Researcher: What is the target, and where does the binder sit?

Modeller: It is a GIY-YIG nuclease family protein from Robiginitomaculaceae. The site is a largely hydrophobic stretch of loop and helix, with positive side chains at its edges.

Researcher: Here is the target: MTVLTFWTYIITNHKLGALYTGHTDNIGYRMEQHIHGEFEGFSQKYGLKHLVWFEPFGSRHEAFVRERQIKNWNRQWKLNLIEAFNPLWLDLHRVPYWPLPDPEAFPKQYDACLKHRVDPALRRDERRFRR
And the starting minibinder: MSERERAAAEVAREMLEILREAGAEGRYIPSGRDNELQFDPVYEGRRYRLVVVFRMRDGKIYAFIQSIQELPQ

Co-folded model of the target and the binder:
């Protein structure tokens, strides 16, 4: 069983606020960096401290590729991704204890986190279904 | 109060605070299922069902959102 150690994530300052996408091997530590303004740049400038979406991966490369994909999306596609996963725009860092389910303890919930991926290329399947 | 019930109460208290801060008023709904917490937040005039699951493992509590689904009006 592979222990997942990499994440792609989106943070914001408020609902429908400015969005920042990143990746990390330690989401808890990375969020502490954002909260304390330790990560210079856009996210620090706009006070982006609320984790509103994340996706786990088994390698840094996968998380990096996903980050670049999302950064190339228009804003509405990023909003759709967030709202499919987190329609209340909750600060997922505040959910007690861990933002990502332990795959051994919560395998169904771990798989559910993977199912909330929304990709612009996959949206053509939705259009075909609606036809 | 059992250790499980204490853990559930702690997770519920934290989740209610998170909901309140997000502007999503709601209350804990007893589900009758072990290790599952349900809430019925109202957010921007819409009703939702929020389900949180938790486990106690090696002296730690692991909690996460299983689902957030908009309810019919």
How do they meet?

Modeller: The binder's M15, I18 and I65 touch the target's V95, while its P41, Y43, Y48 and I68 gather around L88. Its E21 and E44 form salt bridges with the target's R94 and K15. Every structure and binding outcome here is a computed prediction, not a measurement. Each round mutates the reference, the best design so far, and is compared with it.

Researcher: Does Y62A+F64V+I65W leave the target bound more firmly?

Modeller: No, far less firmly, by prediction, with no reliable placement of the binder. Y62 had no stable contact, F64 grazed the target's V95 and W98, and I65 rested against V95. Tryptophan may crowd that spot, but the mutations can't be judged separately.

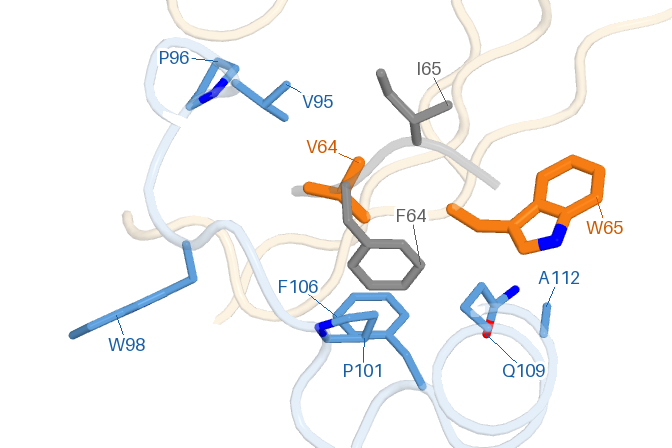
F64V and I65W near the target's V95 and W98, with old side chains gray, new ones orange and target residues blue. The close-ups each come from a single predicted structure, whose polar contacts are dashed; only those that persist from model to model count as bonds in the text.

Researcher: Does L19I make it bind better?

Modeller: No, predicted binding is much worse, and the binding mode becomes uncertain. L19, in the first helix, only brushed the target's L88 and L90, which explains little. Isoleucine branches nearer the backbone and may disturb the helix's packing.

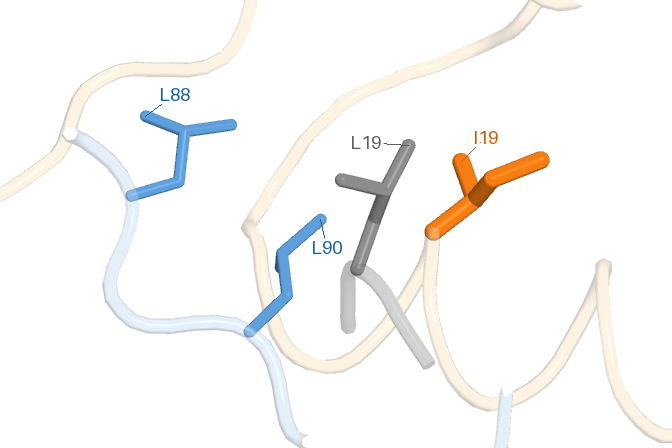
L19I near the target's L88 and L90.

Researcher: Would I regret ordering E14I?

Modeller: No, it improves predicted binding and becomes the reference. E14, in the first helix, had no lasting target contact. Isoleucine lies against the target's P96, and the binder shifts. A nonpolar side chain probably suits that proline ring better than a charge.

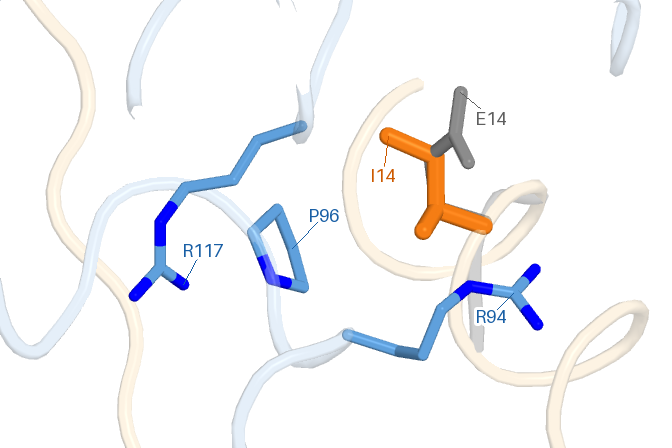
E14I near the target's R94 and P96.

Researcher: Does I18V+A24M+Y43W reduce affinity?

Modeller: Yes, predicted affinity falls sharply, leaving no dependable complex. I18 touched the target's R94, loop residue A24 skimmed L88, and Y43 leaned on L88 while hydrogen bonding to K15. Tryptophan lacks that tyrosine's hydroxyl and is bulkier, but any of the mutations could be responsible.

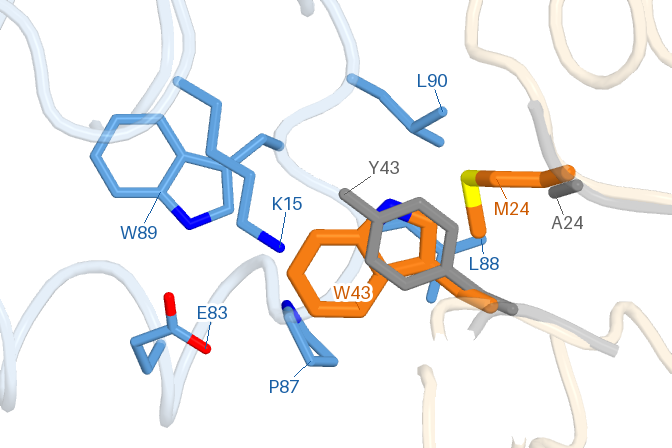
Y43W and A24M near the target's K15 and L88.

Researcher: Is the target held more firmly with Y43W+Y48R+I61V?

Modeller: No, the modelled hold is far weaker, with no clear docking position. Besides replacing Y43, this puts a charge where Y48 covered the target's nonpolar P87 and L88, and shortens I61, which met Y97. Y43W appears in this round and the previous one, but never alone, so it is only a suspect.

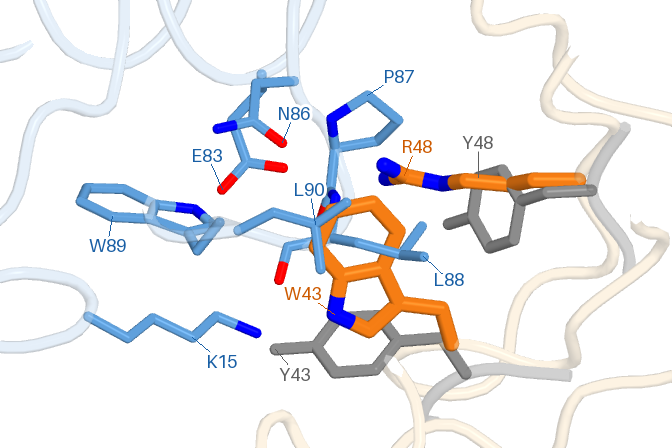
Y43W and Y48R near the target's K15, P87 and L88.

Researcher: Quick question: does E21R help binding?

Modeller: No, it is predicted to bind much worse, without a settled position. E21, on the first helix, formed a salt bridge with the target's R94. Arginine likely turns that attraction into repulsion.

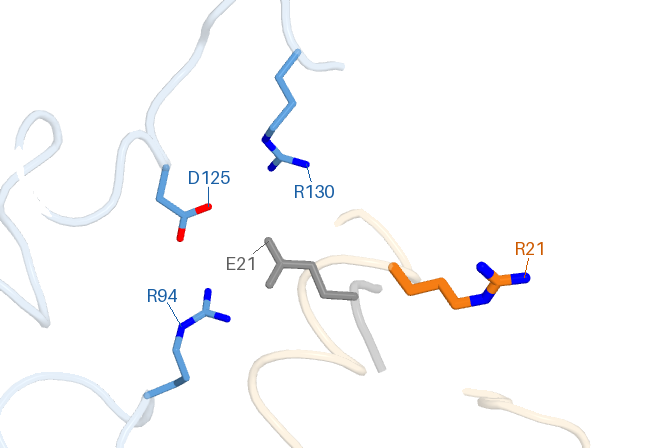
E21R near the target's R94.

Researcher: Is E17R an order I'd regret?

Modeller: Probably; predicted binding drops steeply, and the arrangement is unresolved. E17 had no persistent target contact, so no lost contact explains this. It sits a helical turn from E21, where added positive charge may be unwelcome near the target's arginines.

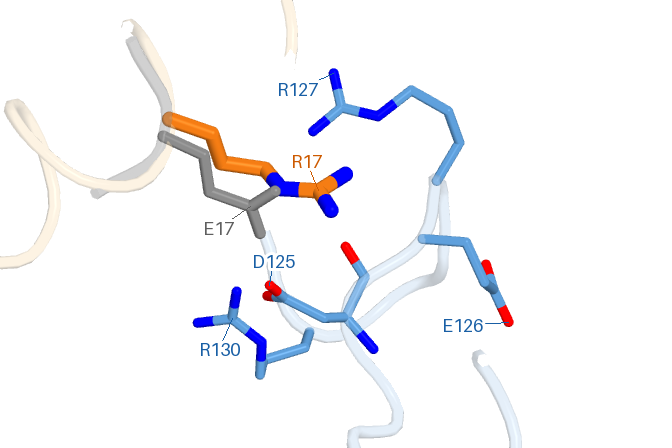
E17R near the target's R127 and R130.

Researcher: Does E21M lower affinity?

Modeller: Yes, expected affinity is far lower, with no trustworthy placement. Methionine is neutral and can't keep the salt bridge to the target's R94. That suggests losing the polar partner is costly even without repulsion.

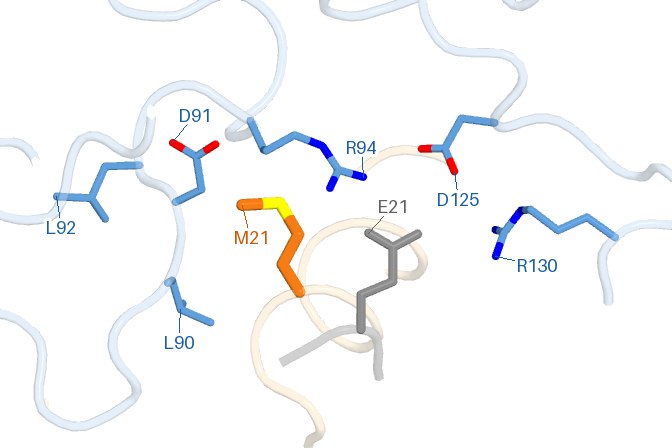
E21M near the target's L90 and R94.

Researcher: I'm curious whether Y48F gives a firmer hold.

Modeller: No, a much weaker one is predicted. Phenylalanine still covers the target's P87 and L88 from the third strand, but the binder shifts: I14 loses P96, L19 loses L90 and I61 loses Y97. The tyrosine hydroxyl may help position the binder, though no contact shows how.

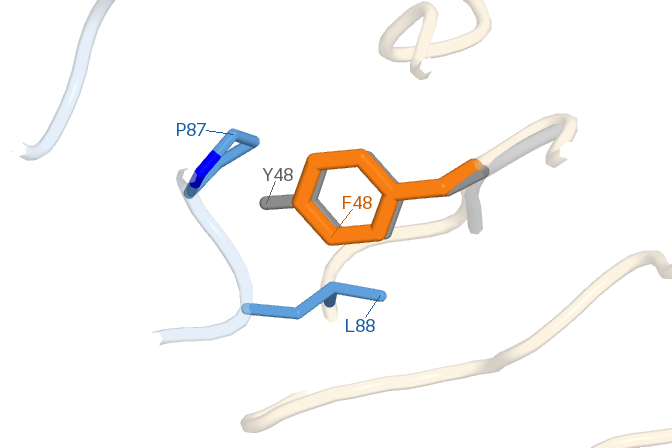
Y48F beside the target's P87 and L88.

Researcher: Does P41A improve binding?

Modeller: Yes, predicted binding goes up, making this the reference. P41, in the second strand, pressed against the target's L88, which alanine hardly reaches. Elsewhere, the binder's I18 gains contact with V95, and Y62 with Y97. Removing the rigid proline may let the binder settle better.

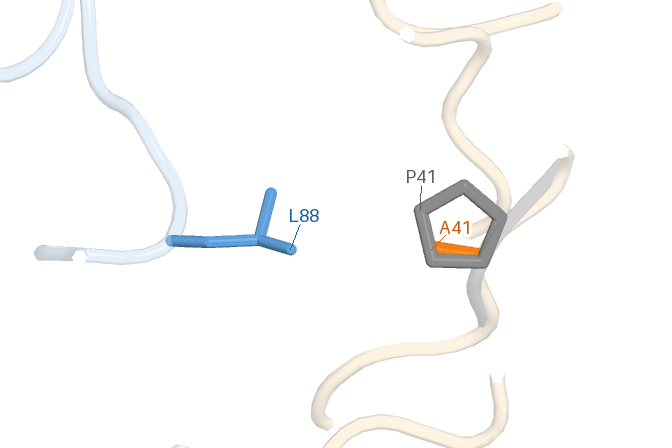
P41A beside the target's L88.

Researcher: Would ordering A22G+E44K+I65V be a mistake?

Modeller: Probably; computed binding is far worse, with no convincing fit. A22 lightly touched the target's L88 and L90, E44 paired with K15, and I65 met V95. Glycine can loosen a helix, lysine reverses the charge and valine shortens the reach, but their effects can't be separated.

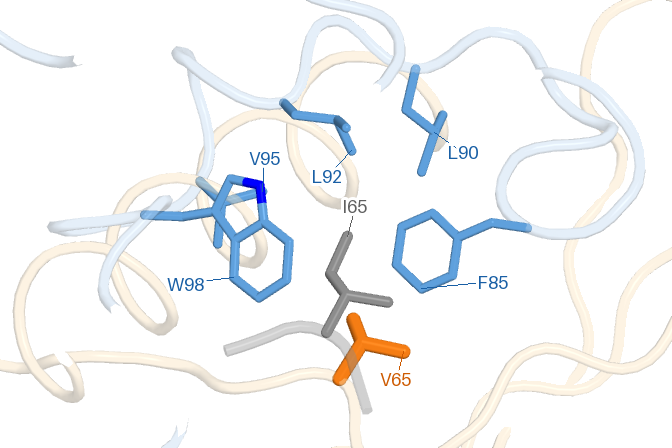
I65V near the target's F85, V95 and W98.

Researcher: Does Y43M+V53P+K60R cost affinity?

Modeller: No, predicted affinity rises greatly, and this becomes the reference. M43 gives up tyrosine's hydrogen bond to the target's K15 but still lies against K15 and L88. Position 53 has no steady contact before or after. R60, in the fourth strand, reaches Y97 and L114, where lysine had no stable partner.

The binder's R57 also gains contact with Y110, and Y62 hydrogen bonds to L100's backbone, although D58 approaches the like-charged D111. The broader interface probably helps, but no single mutation can take the credit.

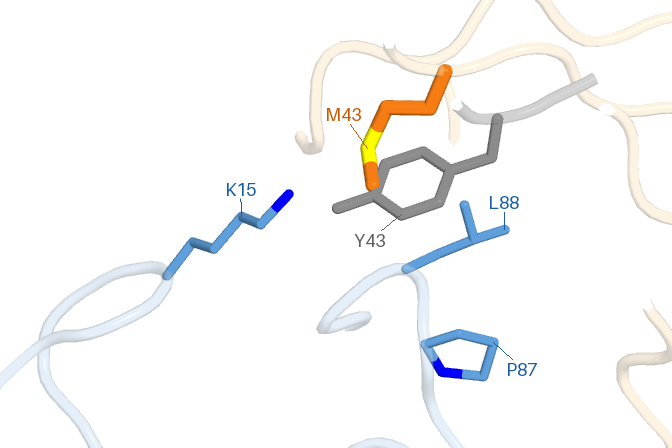
Y43M beside the target's K15, P87 and L88.

Researcher: Does E21Q leave the target more firmly bound?

Modeller: No, less firmly in the prediction. Glutamine keeps a hydrogen bond to the target's R94 in place of the salt bridge. Other bridges disappear too: the binder's E17 with R94, R55 with E104 and R57 with D111. Alongside arginine and methionine, this suggests position 21 needs the negative charge itself.

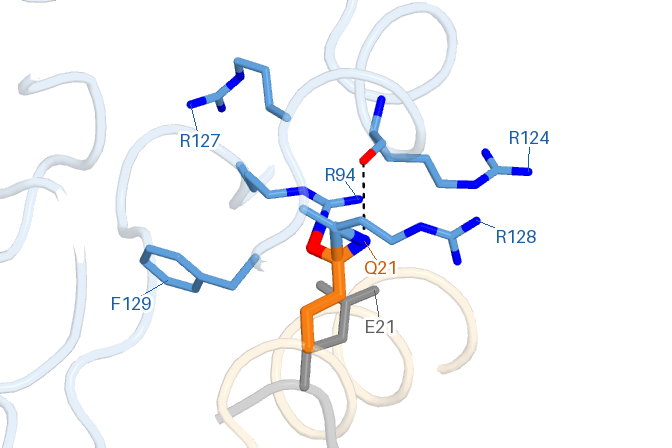
E21Q beside the target's R94.

Researcher: Does F64H make it bind better?

Modeller: No, predicted binding stays about the same, so the reference stands. In the fourth strand, histidine meets the target's W98 as phenylalanine did, so either ring seems adequate. The binder's Y62 gains a hydrogen bond to Y110, while R55 loses its bridge to E104, and R57 loses Y110 and D111.

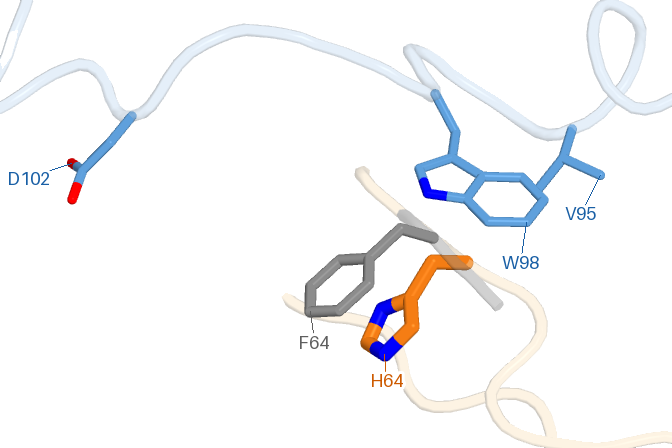
F64H beside the target's V95 and W98.

Researcher: Would I regret M56I?

Modeller: Not really; expected binding is essentially unchanged, and the reference stays. Neither side chain at this third-strand position keeps contact with the target, which probably explains the indifference.

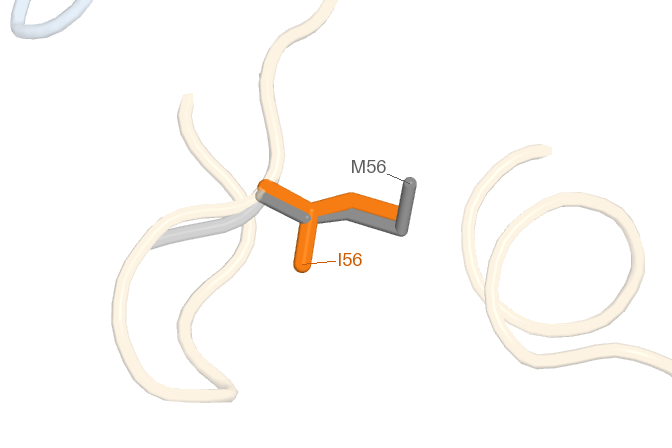
M56I, with no target residue close enough to draw.

Researcher: Does A22W reduce affinity?

Modeller: Yes, predicted affinity drops heavily, and the binder has no assured position. A22, in the first helix, just grazed the target's L88 and L90. There may be too little room for tryptophan.

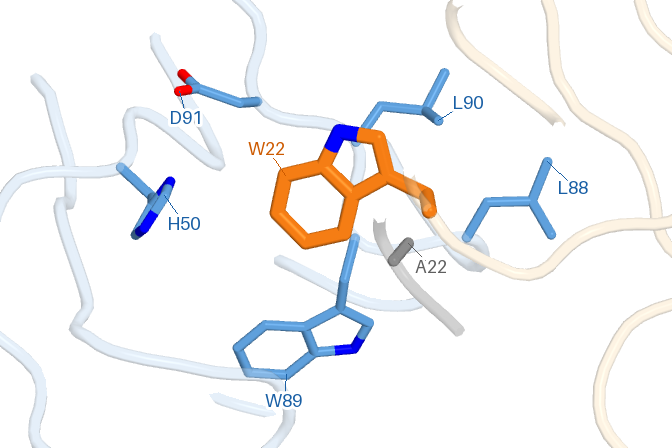
A22W near the target's L88 and L90.

Researcher: Which design is best overall?

Modeller: The one carrying E14I+P41A+Y43M+V53P+K60R. It is predicted to bind far better than the start, with a confidently modelled interface.
Its sequence is: MSERERAAAEVARIMLEILREAGAEGRYIPSGRDNELQFDAVMEGRRYRLVVPFRMRDGRIYAFIQSIQELPQ

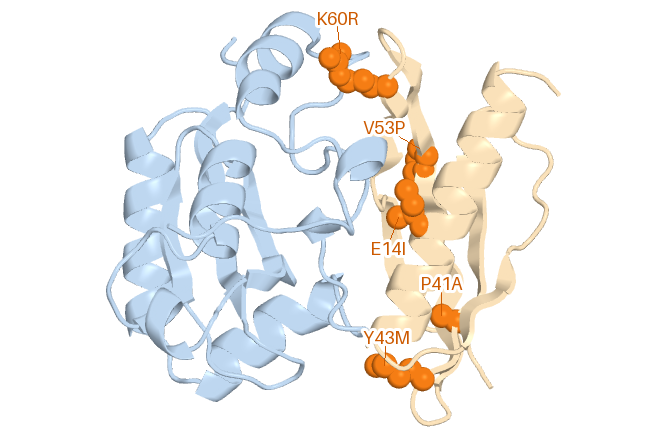
The final complex, with the target pale blue, the binder pale orange and side chains that differ from the start as orange spheres.

Researcher: So what does this target want from a binder?

Modeller: The predictions favor nonpolar cover for its central stretch: the binder's I14 on P96, I18 and L19 on L90, I65 on F85, V95 and W98, and Y48 and I68 on P87 and L88. Position 48 prefers tyrosine to phenylalanine, 41 prefers alanine to proline, and 64 accepts phenylalanine or histidine against W98.

Around that, they favor matched charges, with the binder's E17 and E21 facing R94. The best design also pairs E44 with K15, R55 with D102 and E104, and R57 with D111. Its M43 covers K15 and L88, while R60 and Y62 spread across the region around Y97, though these contributions aren't isolated.

The predictions argue against removing the charge at 21, arginine at 17, isoleucine at 19 and bulk at 22. Tryptophan at 43 and replacements for I65 look risky too, but only on evidence from combined mutations.